# Binding the strands of NapD with a minibinder

A tyrosine on an exposed strand stood at the centre of this site on NapD, a chaperone from Gammaproteobacteria. The starting minibinder, 71 residues long, gathered two helices around that ring and paired its own first strand with the target's.

Target sequence: MNICSAIVHAKPEMAGVVRTDLERFPGVEIHGGVEEGKLIVTLEGENDDALADTMAEFNDVTGVINTVMIYHYCAEESADEEVSK

Starting binder: SPYLSEFAQEAIINFRIVAPKLPEEDREETQKFFDGALELLIENPGLQLIFTLRRKGGKLEKRLTAIPPNN

Predicted structure:
């Protein structure tokens, strides 16, 4: 199990569009901050590299100013994907 | 109590969202980790931190990474 959380800073006039665009990424949830242009974002997935790639793509979304990662949680079972059963 | 920086306020909100998503066995240790780091944020208003936690077998590894302003 892998979880990241971040604050995505968006241009205030574009915050609603940014929220909608970020929600299209797999495993992404928006928890608030849209009115302030400081979107509280969580990203969950089974592959740590895929989460990192997804978070890097946030900066390419039109209206995003920057992304500040705050939490990164990684469990060994999810990180290795060794379980084939 | 001292004035909290914007980052510290955001970190508190993010922690409240993330903590219920973690395995129950890690929540107490993660809470202690966050509380200790919050003290650093209070003492250093310009500081921003990344909280990295990795569960490896029966052990939760914890790391704080500062986001340096001049690098």
């Amino acid at each position: 199990m892998n979880i990241c959380s971040a604050i995505v800073h968006a241009k205030p006039e574009m915050a609603g569009v940014v929220r909608t665009d970020l929600e299209r990424f797999p495993g992404v949830e928006i928890h608030g901050g849209v009115e302030e242009g400081k979107l509280i974002v969580t990203l969950e997935g089974e592959n740590d590299d895929a989460l990192a790639d997804t978070m890097a793509e946030f900066n390419d979304v039109t209206g995003v100013i920057n992304t500040v990662m705050i939490y990164h949680y990684c469990a060994e079972e999810s990180a290795d994907e060794e379980v084939s059963k | 109590s001292p004035y909290l920086s914007e980052f510290a306020q955001e970190a508190i909100i993010n922690f409240r969202i993330v903590a219920p998503k973690l395995p129950e066995e890690d929540r107490e240790e993660t809470q202690k980790f966050f509380d200790g780091a919050l003290e650093l944020l209070i003492e250093n208003p310009g500081l921003q931190l990344i909280f990295t936690l990795r569960r490896k077998g029966g052990k939760l590894e914890k790391r704080l990474t500062a986001i340096p302003p001049n690098n």

All structures were predicted, and all outcomes came from comparing computed interfaces, not from measurement. Each variant was made from, and judged against, the best design so far, called the baseline. Replacements always refer to the binder.

## The paired strand and the first helix

F51L, in the binder's first strand, scored level with the baseline. Phe51 had formed backbone hydrogen bonds with the target's Ile70 and His72, its ring resting against Ile70 and the central tyrosine, Tyr71. Leucine kept everything but the Ile70 packing, and the binder's Thr52 gained contact with the target's His72. The ring seemed dispensable, but with nothing gained, Phe51 stayed.

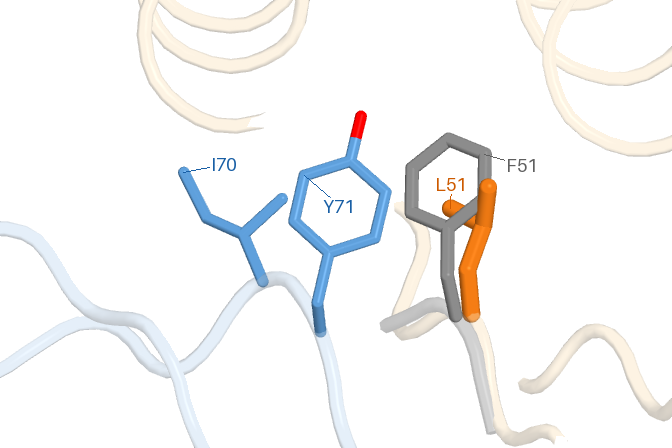
F51L beside the target's Ile70 and Tyr71, with the old side chain gray, the new one orange and target residues blue. The close-ups each come from a single predicted structure, whose polar contacts are dashed; the description keeps to bonds found in a majority of the models.

E10V, in the first helix, also left the standing about the same. Glutamate and valine each lay against the target's Ile7, suggesting that this contact relied on side-chain carbons more than on charge.

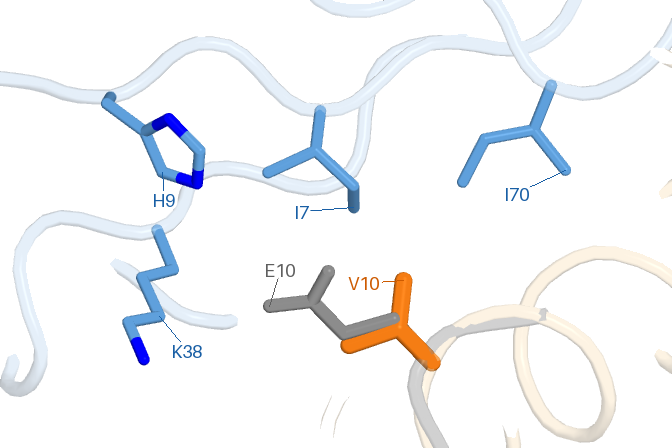
E10V with the target's Ile7, His9, Lys38 and Ile70.

K21E/I67K, in the first helix and a late loop, scored far below the baseline. The binder's Lys21 had lain across the target's Ile3 and Thr42 and formed salt bridges with Glu29 and Glu44. Glutamate gave these up and brought a negative charge beside those same acids. The loop lost only a glancing contact with the target's Val68. Repulsion was the likelier cause, although neither replacement was tested alone.

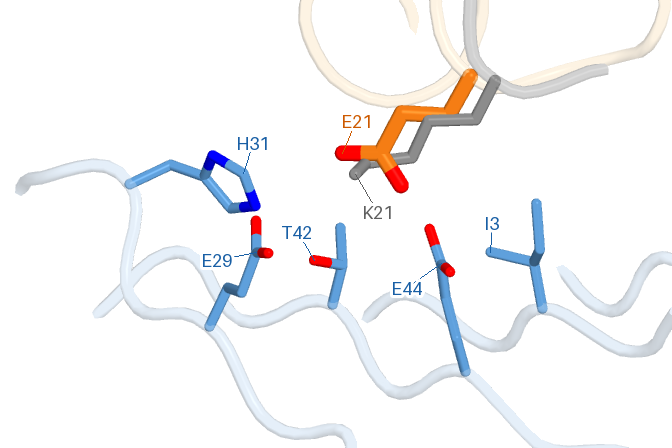
K21E with the target's Ile3, Glu29, Thr42 and Glu44.

R54K, in the first strand, scored about even with the baseline. Arginine had leaned on the target's Cys74, whereas lysine, with the same charge, only brushed it. Loosening this contact carried no evident cost.

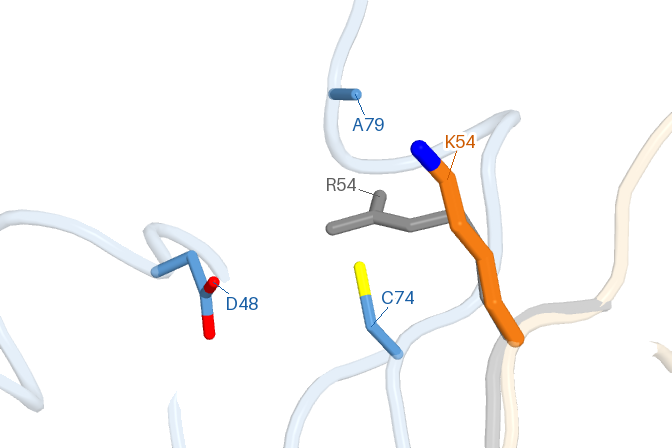
R54K with the target's Asp48, Cys74 and Ala79.

E6Y/V18R, both in the first helix, scored far below the baseline. The binder's Glu6 had formed a salt bridge with the target's Lys38, and its Val18 had sat against the target's Tyr71. The variant could not be placed reliably, so its new contacts were unknown. A long, charged arginine may have suited valine's compact, nonpolar place poorly, but the replacements could not be separated.

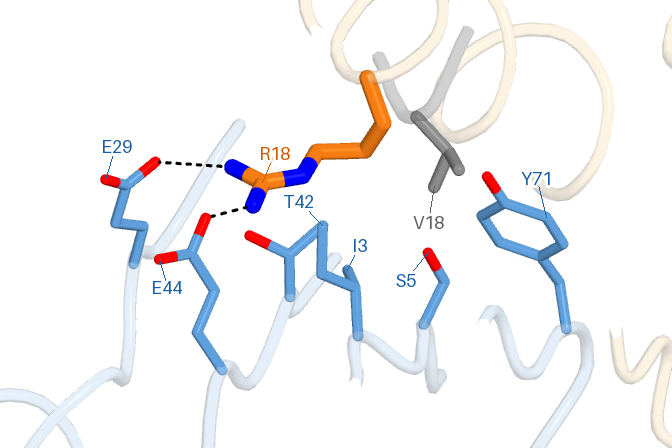
V18R with the target's Ile3, Ser5, Glu29, Glu44 and Tyr71.

E6W/A11R, in the same helix, likewise scored far below the baseline and yielded no dependable arrangement of the complex. The binder's Ala11 had been close enough to the target's Tyr71 to hydrogen-bond through its backbone, so arginine may have lacked room. A bulky tryptophan in place of Glu6 could also have contributed.

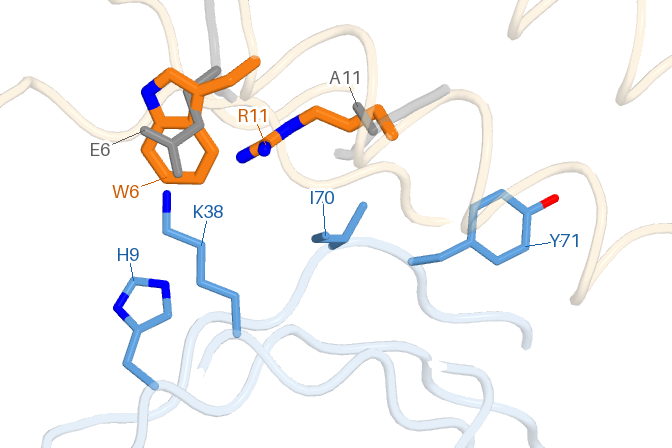
E6W/A11R with the target's His9, Lys38, Ile70 and Tyr71.

R16E/I50V, spanning the first helix and first strand, scored on a par with the baseline. Binder position 16 made no lasting target contact with either charge. Ile50 had rested on the target's Met69, while the shorter valine only grazed Met69 and Ile70. The starting design remained the baseline.

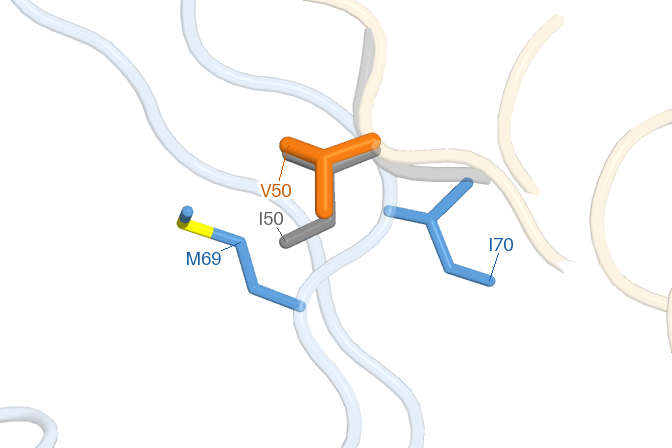
I50V with the target's Met69 and Ile70.

## Around the target's Tyr71

L53V, in the first strand, made no appreciable difference. Like leucine, valine formed backbone hydrogen bonds with the target's His72 and Cys74 and lay against Tyr73, so the smaller hydrophobic side chain apparently did the same job.

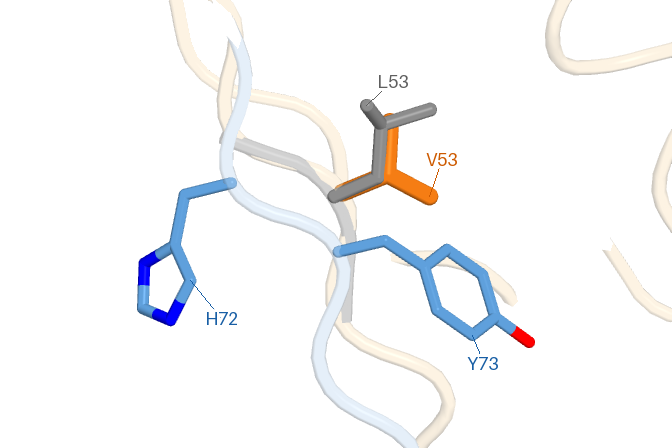
L53V with the target's His72 and Tyr73.

N14H, in the first helix, scored above the baseline and was carried forward. Asparagine had hydrogen-bonded to the target's Ser5 and touched Ile70 and Tyr71. Histidine preserved all of this and also settled against the target's Ser5, Ala6, Ile7 and Ile40. Its flat ring probably covered more of the sheet while still supplying a polar partner for the serine.

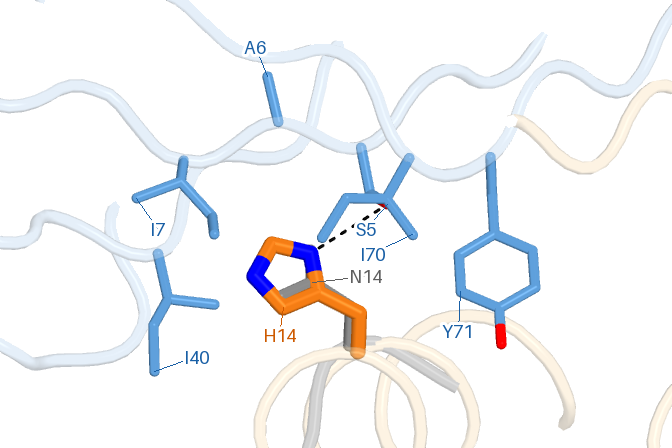
N14H with the target's Ser5, Ala6, Ile7, Ile40, Ile70 and Tyr71.

L53S, back in the strand, scored level with this new baseline and was not kept. Serine held the backbone pairing and exchanged leucine's packing against the target's Tyr73 for a hydrogen bond to Tyr71. That tyrosine gained contact with the binder's Val18 but lost its links to Ala11, His14 and Phe15. The gains and losses may have cancelled.

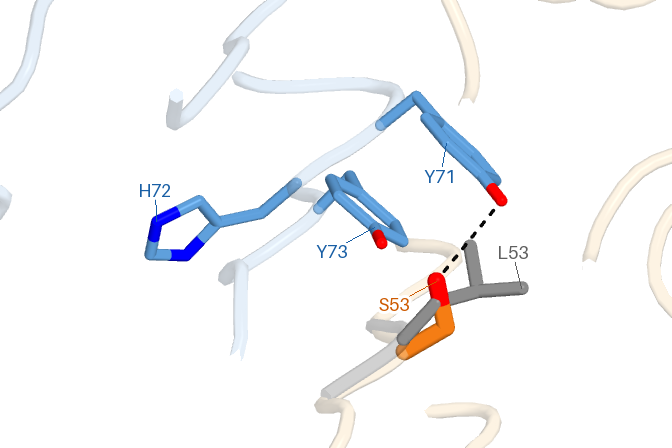
L53S with the target's Tyr71, His72 and Tyr73.

With H14Y in the first helix, the variant scored far below the baseline. Tyrosine covered much the same surface as histidine and hydrogen-bonded to the backbone of the target's Ala6 and Ile7, but it lost the hydrogen bond to Ser5 and the packing against Tyr71. The binder's Ala11 and Leu53 also lost their respective contacts with the target's Tyr71 and Tyr73. The longer side chain may have disturbed the fit more than its new bonds could repay.

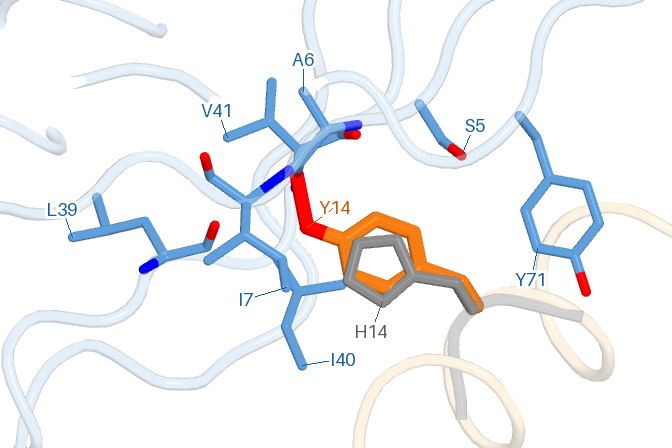
H14Y with the target's Ser5, Ala6, Ile7, Ile40 and Tyr71.

L53N, in the strand, scored above the baseline and joined N14H in the design. Asparagine retained leucine's backbone pairing and its contact with the target's Tyr73, and it both hydrogen-bonded to Tyr71 and lay against it. Tyr71 now met the binder's Val18 and Leu22 in place of Ala11, His14 and Phe34, and Val18 also reached the target's Ile3. Since serine had bonded to Tyr71 without benefit, the advantage plausibly came from combining that bond with packing.

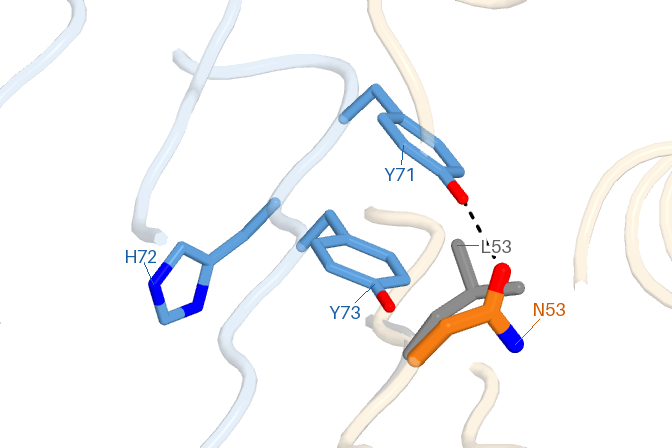
L53N with the target's Tyr71, His72 and Tyr73.

## Along the strand and the start of the helix

E6D/I50T, in the first helix and first strand, scored above the baseline, and both replacements were adopted. The shorter Asp6 lost the salt bridge to the target's Lys38. Thr50 still rested on the target's Met69 and added a hydrogen bond to its backbone, which isoleucine's side chain could not offer. The binder's Arg54 and Ile67 gained packing against the target's Glu76 and Val68 respectively, while Asn53 parted from the target's Tyr73. The threonine hydroxyl offered a plausible explanation, but no variant isolated it.

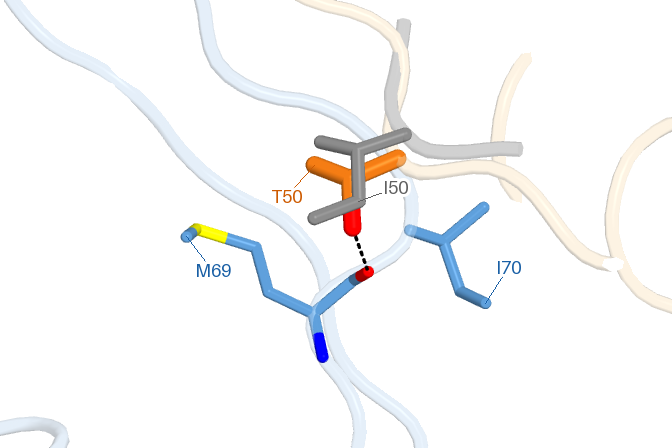
I50T with the target's Met69 and Ile70.

A11G/R54V, again in helix and strand, scored far below the baseline. By then the binder's Ala11 only skimmed the target's Ile70, while its Arg54 lay against the target's Cys74 and Glu76, forming a salt bridge with the latter. The variant's placement was too uncertain to read contacts from. Glycine may have loosened the helix, and valine could not keep the salt bridge, so either or both might have mattered.

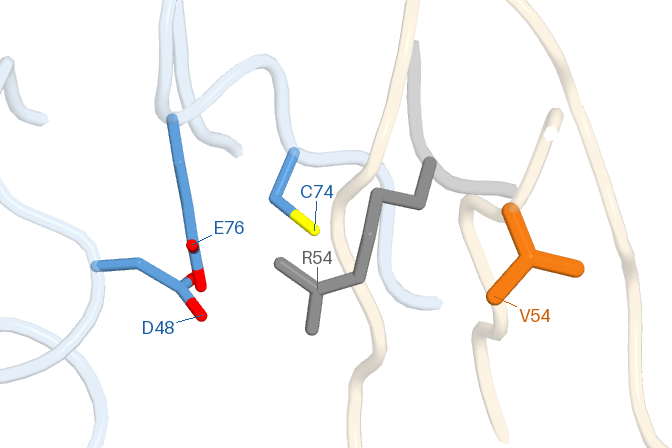
R54V, overlaid on the earlier design's pose, with the target's Asp48, Cys74 and Glu76.

N53L, which restored the strand's original leucine, scored below the baseline. The backbone pairing held and contact with the target's Tyr73 returned, but the side chain no longer bonded to Tyr71 or lay against it. That tyrosine exchanged the binder's Val18 and Leu22 for His14 and Phe34. This single reversal supported the value of Asn53 in a second background.

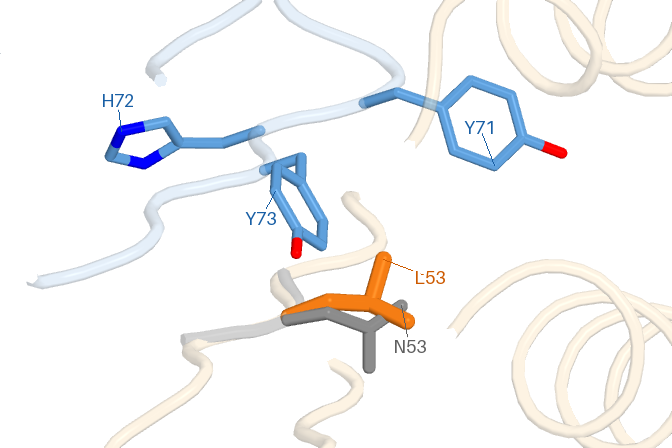
N53L with the target's Tyr71, His72 and Tyr73.

L49Y, early in the strand, scored much the same as the baseline and was not retained. Leucine and tyrosine each made only faint contact with the target's Ile70, so the larger ring apparently had little to engage.

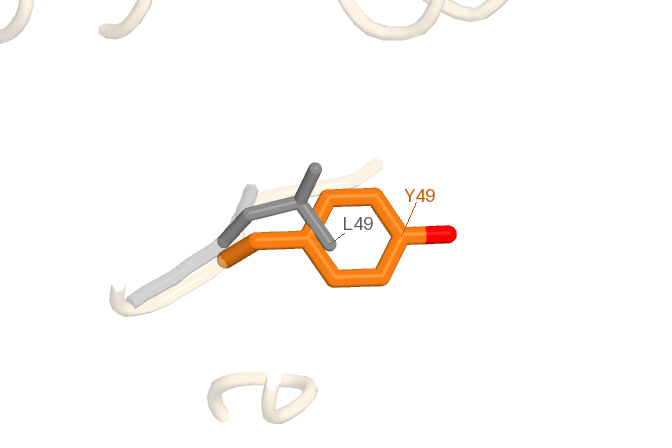
L49Y, with no target residue near enough to be drawn.

## The whole interface

The best design carried E6D/N14H/I50T/L53N. It scored far above the starting binder, and its interface was predicted with confidence.

Final binder: SPYLSDFAQEAIIHFRIVAPKLPEEDREETQKFFDGALELLIENPGLQLTFTNRRKGGKLEKRLTAIPPNN

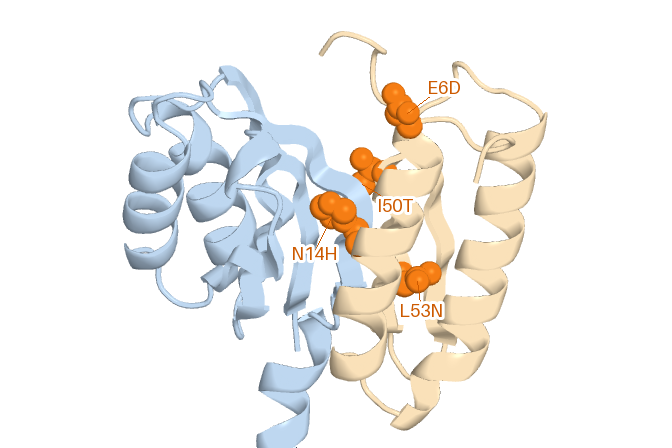
The final complex, with the target pale blue, the binder pale orange and the side chains that differ from the start as orange spheres.

The predictions favored a binder strand whose backbone, at positions 51, 53 and 55, paired with the target's Ile70, His72 and Cys74. Along it they preferred compact polar side chains that could both pack and hydrogen-bond: Asn53 against the target's Tyr71 and, less certainly, Thr50 against its Met69. Binder position 51 accepted phenylalanine or leucine.

On the first helix, they favored histidine at position 14, covering the sheet while bonding to the target's Ser5. The best design also kept nonpolar Phe15, Val18 and the loop's Leu22 around the target's Tyr71, with positive Lys21 facing the target's Glu29 and Glu44 and Arg54 facing its Glu76. Binder positions 10, 16 and 49 tolerated the replacements tried, and the salt bridge from position 6 was not essential.

The clearest thing to avoid was tyrosine at binder position 14. On the weaker evidence of paired replacements, the predictions also disfavored an acid at 21, arginine at 11 or 18 alongside a large aromatic at 6, and glycine at 11 together with valine at 54.